# Mutating a minibinder against cold shock-like protein CspC

Target, cold shock-like protein CspC: MAKIKGQVKWFNESKGFGFITPADGSKDVFVHFSAIQGNGFKTLAEGQNVEFEIQDGQKGPAAVNVTAI

Starting binder: SLKEEREISFMVDFLINNLEGAGVEEGKRLARNNFDDFLDDVDEAERYVREFGRILEKDPEKKRKFGPYYEFLLLLLEEFRKAAQ

The predicted pose of the binder on its target:
Amino acid sequence: MAKIKGQVKWFNESKGFGFITPADGSKDVFVHFSAIQGNGFKTLAEGQNVEFEIQDGQKGPAAVNVTAI
Amino acid sequence: SLKEEREISFMVDFLINNLEGAGVEEGKRLARNNFDDFLDDVDEAERYVREFGRILEKDPEKKRKFGPYYEFLLLLLEEFRKAAQ
């Protein structure tokens, strides 16, 4: 899967999910906290720059292997 | 709150964008999965369905294209209300 850059549109810590806007102008992508890479904190800040891969999911495209950059 | 309203709007927009190009059965499955996974309570579910309807009311082409999914969301909302009792 190709690495894609984007920015977190919003992330709700209580729900454990949010959306990322890809930098290439493609559709917003769902992100679940379990897809966030790293130890400890599995959360994202609004506007955070990220790299990720897109995987087709049951509710549409979803981000996987999400890393803050 | 404004934060909650903004999040509801994005969740509705996400569904609409993924319904474009979907067949009838795929679209219903997407709608159910989004409904079930994104919404925590009856108040959120009501806001989600209302926001979907508001968008269609403003855009006749979307109303024609996505109206059947709005009717399906009304059924999902009723199921959710019964389950919350």
């Amino acid at each position: 899967m190709a690495k894609i850059k984007g920015q977190v549109k919003w992330f709700n810590e209580s729900k454990g999910f949010g959306f990322i806007t890809p930098a290439d102008g493609s559709k917003d992508v769902f992100v679940h906290f379990s897809a966030i890479q790293g130890n400890g904190f599995k959360t994202l800040a609004e506007g955070q720059n990220v790299e990720f891969e897109i995987q087709d999911g049951q509710k549409g495209p979803a981000a996987v292997n999400v890393t803050a950059i | 709150s404004l934060k909650e309203e903004r999040e509801i709007s994005f969740m509705v927009d996400f569904l609409i964008n993924n319904l474009e190009g979907a067949g009838v059965e795929e679209g219903k499955r997407l709608a159910r999965n989004n409904f079930d996974d994104f919404l925590d309570d009856v108040d959120e579910a009501e806001r989600y369905v209302r926001e979907f309807g508001r968008i269609l009311e403003k855009d006749p082409e979307k109303k024609r294209k996505f109206g059947p999914y709005y009717e399906f969301l009304l059924l999902l909302l009723e199921e959710f209300r019964k389950a919350a009792q």

Every structure and outcome here comes from computational prediction, with nothing measured at the bench.

## 1. E26R

E26R is predicted to be strongly deleterious, so the starting design remains the parent. Binder E26 sits in helix 2 and has no lasting contact with the target, yet the mutant cannot be placed on CspC with confidence. The contacts do not explain this, although reversing a charge could disturb the binder's own electrostatics.

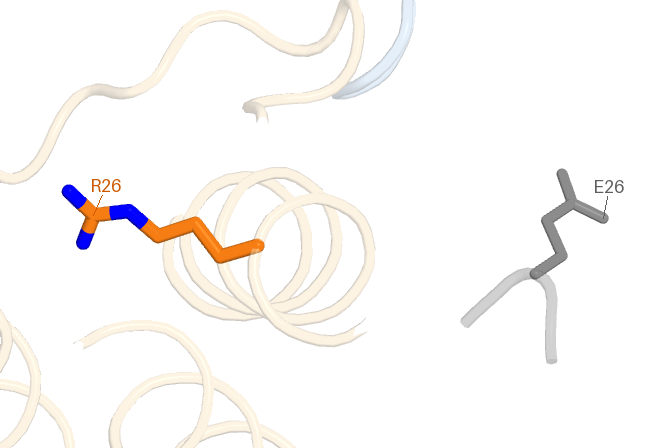
E26R overlaid on the parent's pose, with the old side chain gray and the new one orange; target residues, blue in close-ups, are too distant to appear here. Each close-up shows one of several predicted models, with close polar atoms joined by dashes; the text goes by what most predictions agree on, which may be fewer bonds.

## 2. N17Q

The N17Q mutant is computed to be highly unfavorable and is dropped. In the parent, N17 of helix 1 forms a backbone hydrogen bond with target K27, whereas the mutant has no reliable binding mode. Glutamine carries the same amide one methylene farther out, which may fit poorly against this target loop.

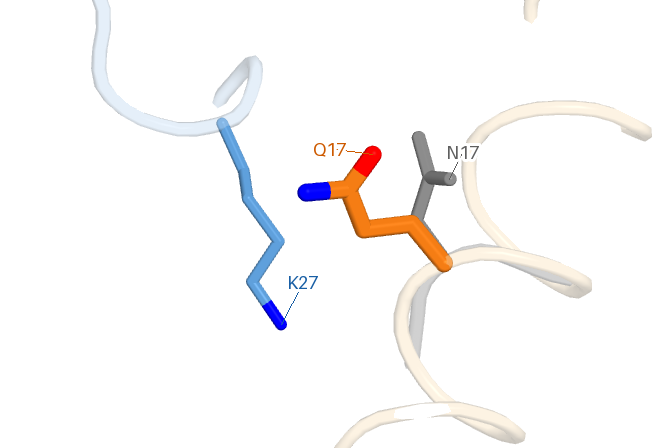
N17Q superimposed on the parent's pose, beside target K27.

## 3. L30D

L30D is expected to reduce affinity sharply and is not kept. Binder L30, in helix 2, rests against target K59, and with aspartate there the complex becomes uncertain. An acid might seem a natural partner for lysine, but lysine also has a long hydrocarbon stem, which leucine is probably better suited to cover.

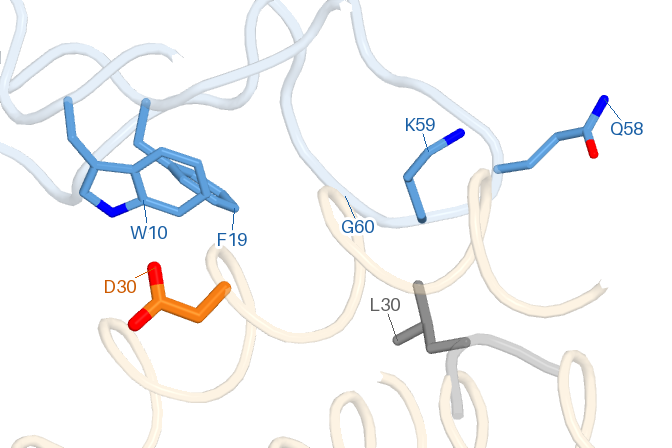
L30D laid over the parent's pose, with target W10, F19, Q58, K59 and G60.

## 4. E7I

The prediction for E7I is very harmful, leaving the parent unchanged. E7 in binder helix 1 lies against target W10 and N12 and hydrogen bonds to N12. No convincing arrangement emerges for the mutant. Isoleucine's side chain cannot form that bond, which suggests that this site needs a polar tip despite the aromatic ring next to it.

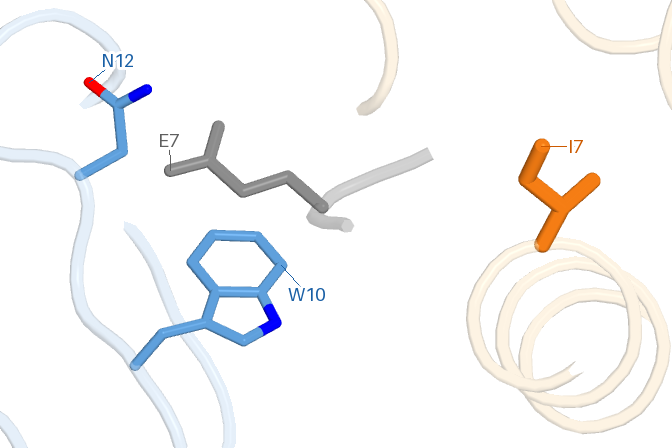
E7I overlaid on the parent's pose, near target W10 and N12.

## 5. D13E

D13E is computed to be highly favorable, and this mutant becomes the parent. Neither aspartate nor glutamate at this helix 1 position keeps a contact with the target, so direct interactions do not account for the gain. Glutamate generally suits helices better and may steady the segment that presents binder F10, M11 and F14.

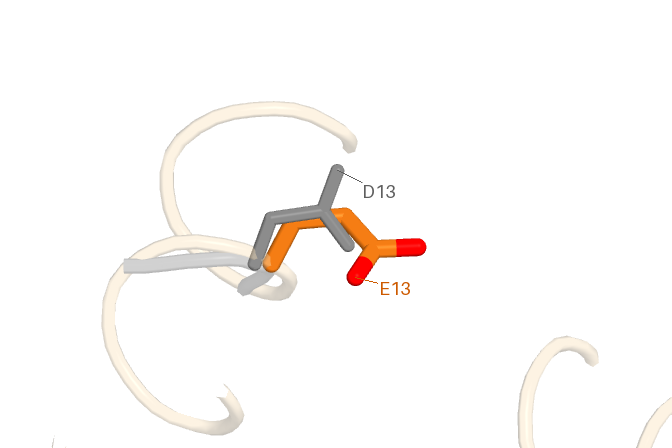
D13E, with no target residue near enough to draw.

## 6. F10Y/L30K

Together, F10Y and L30K are predicted to be severely deleterious, and neither is retained. In the parent, F10 of helix 1 touches target K9, W10, F19 and D28, while L30 of helix 2 leans on target K59. The double mutant has no dependable placement. A lysine at binder position 30 could repel K59, and the tyrosine hydroxyl could crowd its neighbors, but the two effects cannot be separated.

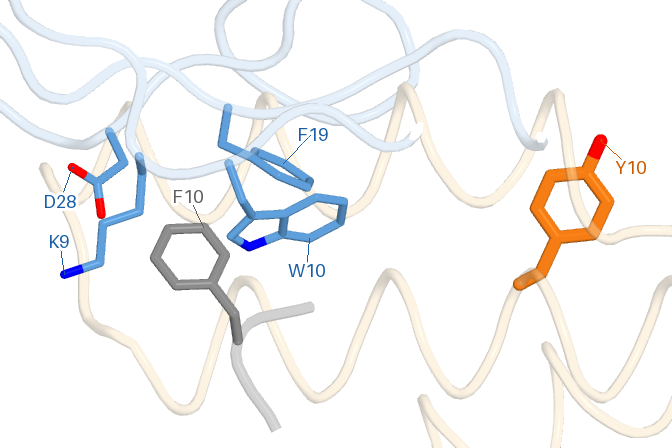
F10Y from the double mutant, laid onto the parent's pose with target K9, W10, F19 and D28.

## 7. D37E

D37E is expected to reduce affinity, so aspartate stays. From binder helix 2, D37 both touches target K59 and forms a salt bridge with it. E37 still touches the lysine but loses the bridge. Since the charge is unchanged, the likely cause is geometry, with the longer side chain holding its carboxylate out of position.

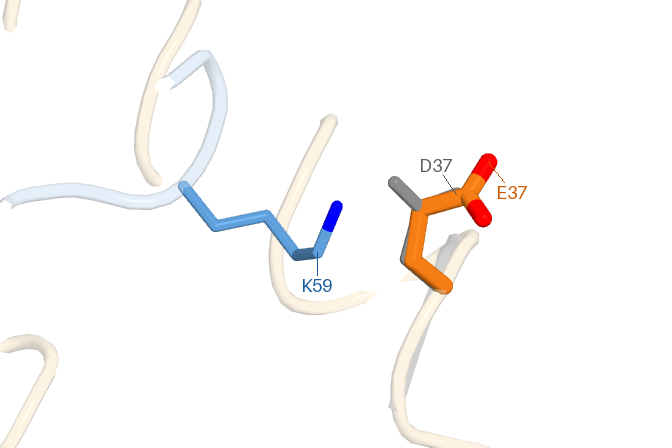
D37E next to target K59.

## 8. F38Y

F38Y is computed to be very unfavorable and is set aside. Binder F38, in helix 2, nestles among target F17, F19, F30 and K59 and makes a backbone hydrogen bond with target K15. Tyrosine preserves these interactions except the one with F19, and binder N33 also stops packing against target Q58. The hydroxyl is probably hard to accommodate in this largely nonpolar patch.

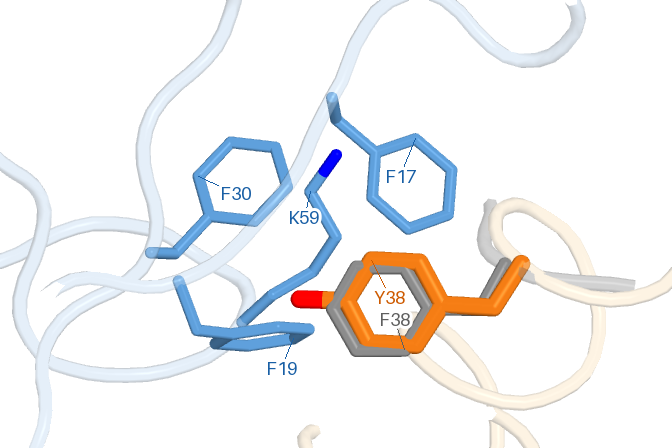
F38Y among target F17, F19, F30 and K59.

## 9. R29N/F38W

A large drop in affinity is expected for R29N/F38W, and the parent stands. Both positions lie in binder helix 2, where R29 only grazes target Q58 and F38 sits against target F17, F19, F30 and K59. The mutant's position on the target is unresolved. Tryptophan may be too bulky for a site that also disfavors tyrosine, though R29N could contribute to the loss.

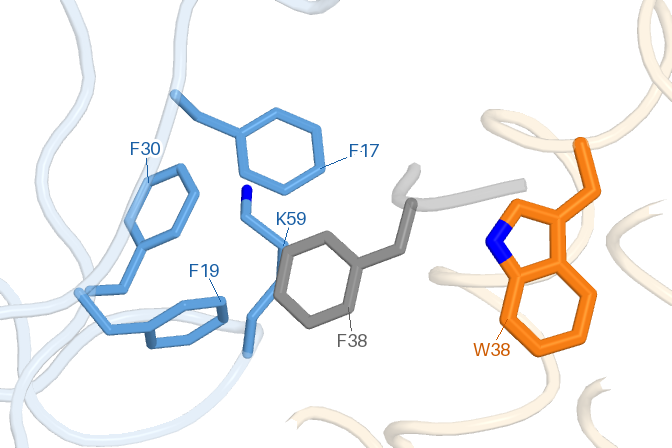
F38W from the double mutant, superimposed on the parent's pose with target F17, F19, F30 and K59.

## 10. E7Q

E7Q is predicted to be beneficial and joins D13E in the parent. In binder helix 1, Q7 retains the contact with target W10 and the hydrogen bond to target N12, though it no longer packs against N12. Unlike isoleucine, glutamine preserves glutamate's reach and polarity. A neutral amide may also be easier to shield from water beside the tryptophan.

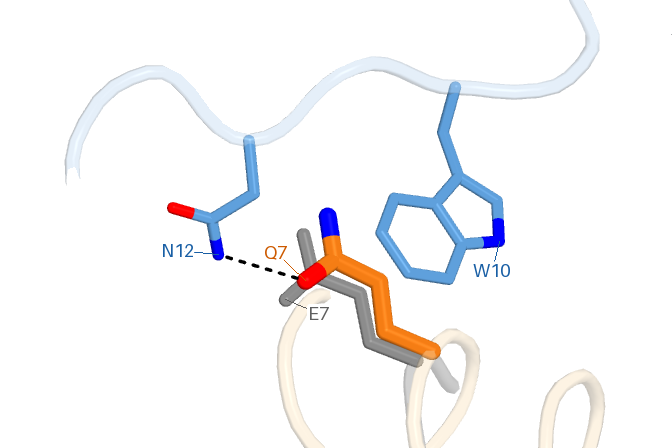
E7Q with target W10 and N12.

## 11. Q7E/F14Y

The Q7E/F14Y mutant is predicted to be very harmful and is discarded. In helix 1, E7 recovers its packing against target N12. The parent's F14 contacts target F19 and V29, and Y14 adds target F30, K59 and G60, plus a hydrogen bond to the backbone of P61.

A broader set of contacts is therefore no guarantee of improvement. Burying the hydroxyl may cost more than its bond returns, but the mutant also undoes E7Q, so F14Y cannot take all the blame.

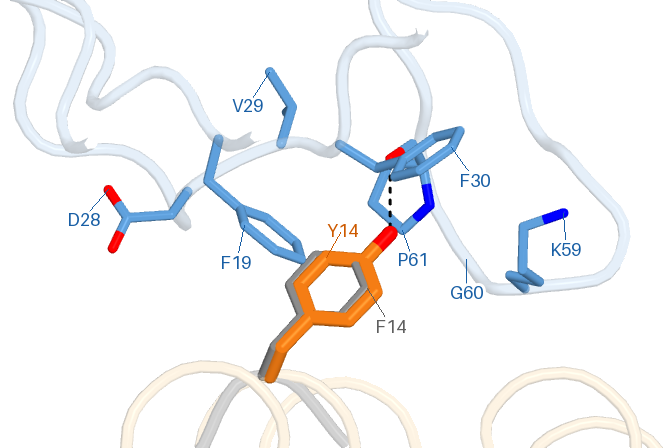
F14Y surrounded by target F19, D28, V29, F30, K59, G60 and P61.

## 12. L2P

L2P is predicted to be neutral and is not carried forward. Binder position 2 lies at the start of helix 1, where neither residue engages the target. Proline usually disrupts a helix, but the first turn does not need its missing backbone NH, which may explain the tolerance.

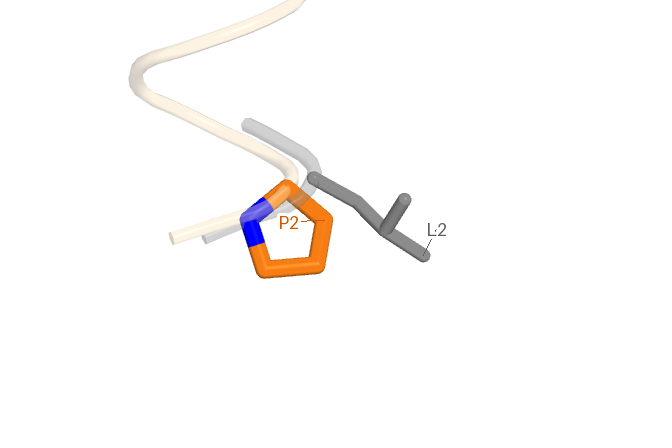
L2P, with no target residue within drawing range.

## 13. F10D/N18S

F10D/N18S is expected to enhance affinity, and both helix 1 mutations enter the parent. Binder D10 gives up phenylalanine's packing against target F19 and D28 but stays against K9 and W10, adding a salt bridge to K9 and a hydrogen bond to W10. These bonds may outweigh its closeness to the like-charged D28.

Binder S18, like N18, only brushes target K59, G60 and P61, and it no longer reaches K27. Nearby, binder F14 gains contact with target F30 and K59, and binder N17 trades its backbone hydrogen bond with target K27 for packing. Neither mutation is tested alone, so the gain belongs to the pair.

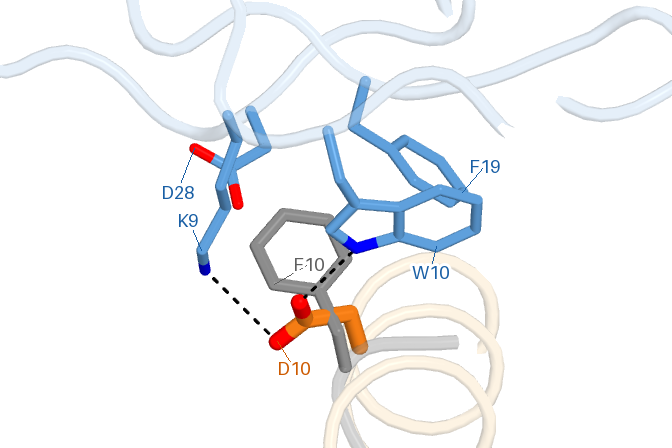
F10D with target K9, W10, F19 and D28.

## 14. S18W

S18W is computed to be strongly unfavorable, and serine is retained. In binder helix 1, S18 skims the target's K59, G60 and P61. With tryptophan, no trustworthy complex is obtained. A site that accepts asparagine or serine probably lacks room for an indole ring.

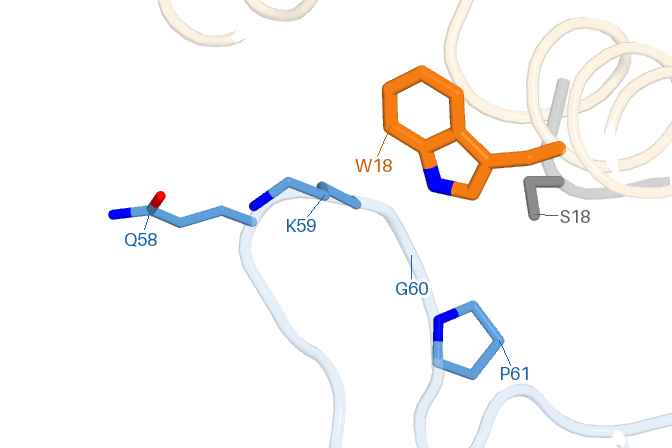
S18W beside target Q58, K59, G60 and P61.

## 15. E44D

Affinity is expected to fall steeply with E44D, which is rejected. E44 reaches from binder helix 3 to form a salt bridge with target K15, while D44 hardly meets that lysine. Aspartate appears too short to span the gap. Binder position 37 favors the shorter acid, so the preferred length seems to depend on the geometry of each bridge.

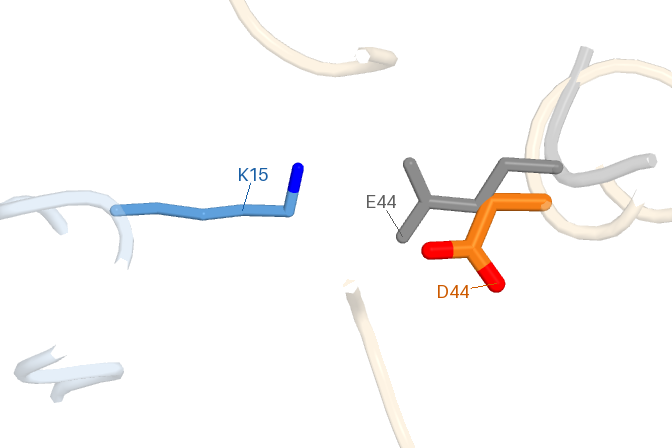
E44D and target K15.

## 16. R29T

R29T is predicted to be highly deleterious, so the parent keeps arginine. R29 in helix 2 makes only glancing contact with target Q58, and T29 makes none that persists. The binder also shifts: its F14 loses target V29 and K59, while its D10 moves away from target D28 and onto F19. Arginine may help set the binding orientation, or the β-branched threonine may unsettle the helix.

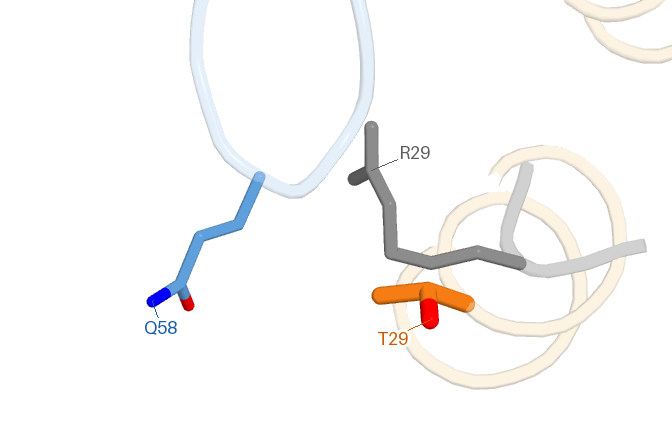
R29T near target Q58.

## 17. N34Q

The N34Q mutant is predicted to be harmless but offers no gain, and the parent is unchanged. Either amide at this helix 2 position lies against target K59 and hydrogen bonds to its backbone. Binder F14 loses its own contact with K59 at no evident cost. Here the amide seems to matter more than the length of the side chain.

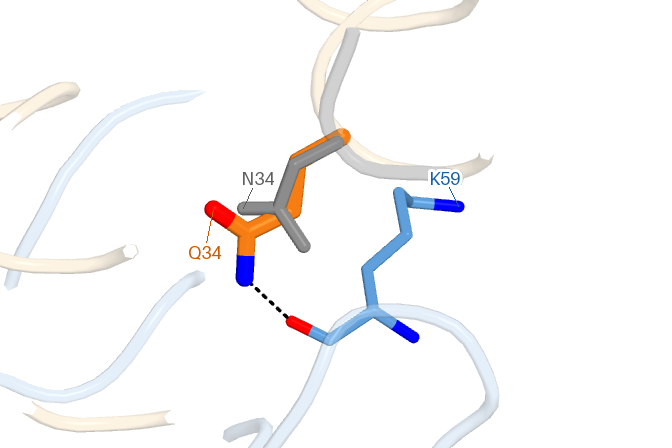
N34Q alongside target K59.

## 18. P68I

No appreciable change in affinity is expected from P68I, and it is not adopted. Position 68 is in binder helix 4, and neither proline nor isoleucine holds a contact with the target, consistent with a site that has little role in binding.

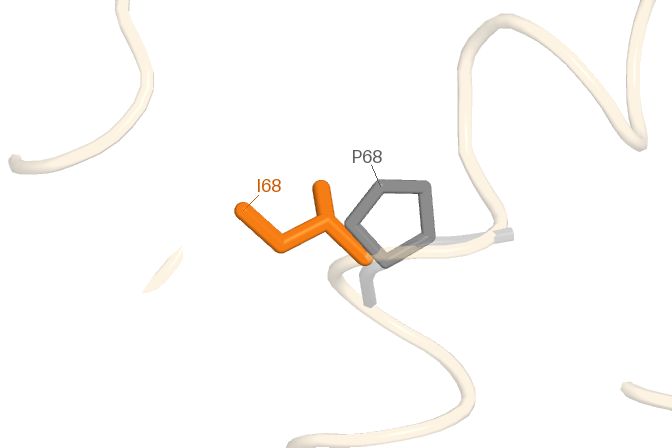
P68I, with no target residue close enough to show.

## 19. Q7E/Y48F

In combination, Q7E and Y48F are computed to be neutral, so the parent stays. Binder E7 in helix 1 keeps the contact with target W10 and the hydrogen bond to N12, and again packs against N12. Binder position 48, in helix 3, has no steady target contact with either ring, while binder M11 gains one with target K15. Y48F may offset the loss of glutamine, or glutamine may matter less in this parent than it did earlier.

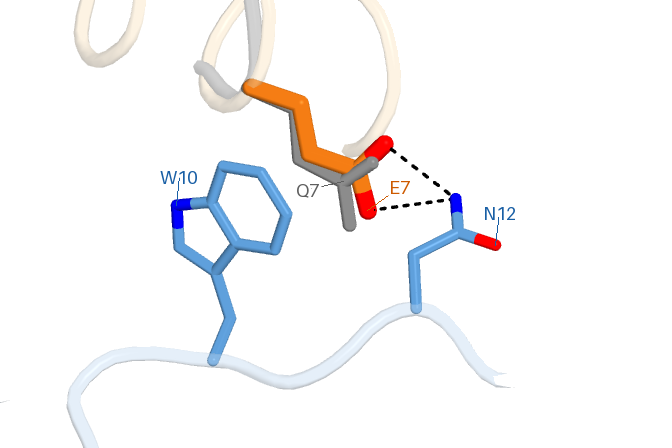
Q7E from the double mutant, with target W10 and N12.

## The final design

The best design carries E7Q/F10D/D13E/N18S. It is computed to be far more favorable than the starting binder, and its interface is predicted with confidence.

Final sequence: SLKEERQISDMVEFLINSLEGAGVEEGKRLARNNFDDFLDDVDEAERYVREFGRILEKDPEKKRKFGPYYEFLLLLLEEFRKAAQ

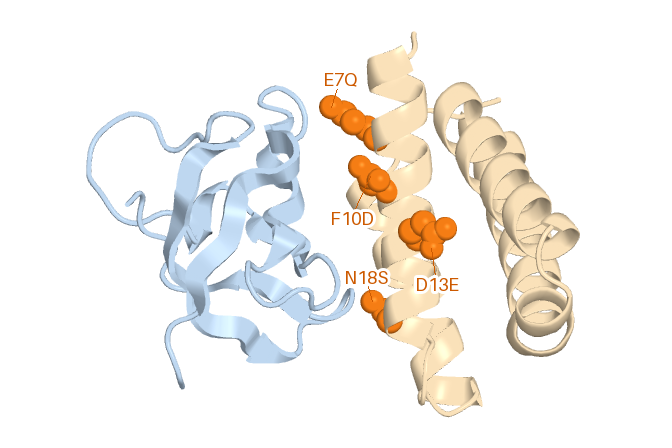
The whole final complex, with the target pale blue, the binder pale orange and the side chains that differ from the start as orange spheres.

## What CspC wants from a binder

The predictions favor a nonpolar center over the aromatic residues of the target's strands. Binder M11 covers target W10, F17 and F19, while binder F14 and F38 both meet target F19, F30 and K59. Phenylalanine is preferred to tyrosine at position 38. F38W and F14Y also look risky, though each appears only alongside another mutation.

Around this center, the favored side chains are mostly polar and of a particular length. Target K59 is held by a short acid at binder position 37, an amide of either length at 34 and a nonpolar leucine at 30, with binder N33 bonding to the backbone of target Q58. Target K15 pairs with binder D40 and with E44, which appears to need its full reach. In helix 1, binder R6 pairs with target E46, position 7 suits glutamine or glutamate bonded to target N12, and position 17 suits asparagine beside target K27. Binder D10, which bonds to target K9 and W10, is favored together with a small serine at 18.

The predictions argue against isoleucine at binder position 7, bulk at 18, aspartate at 30, and changes in length at 17, 37 or 44. They also strongly favor binder E13, E26 and R29 over the alternatives tried, so a residue with little or no target contact should not be assumed free to change.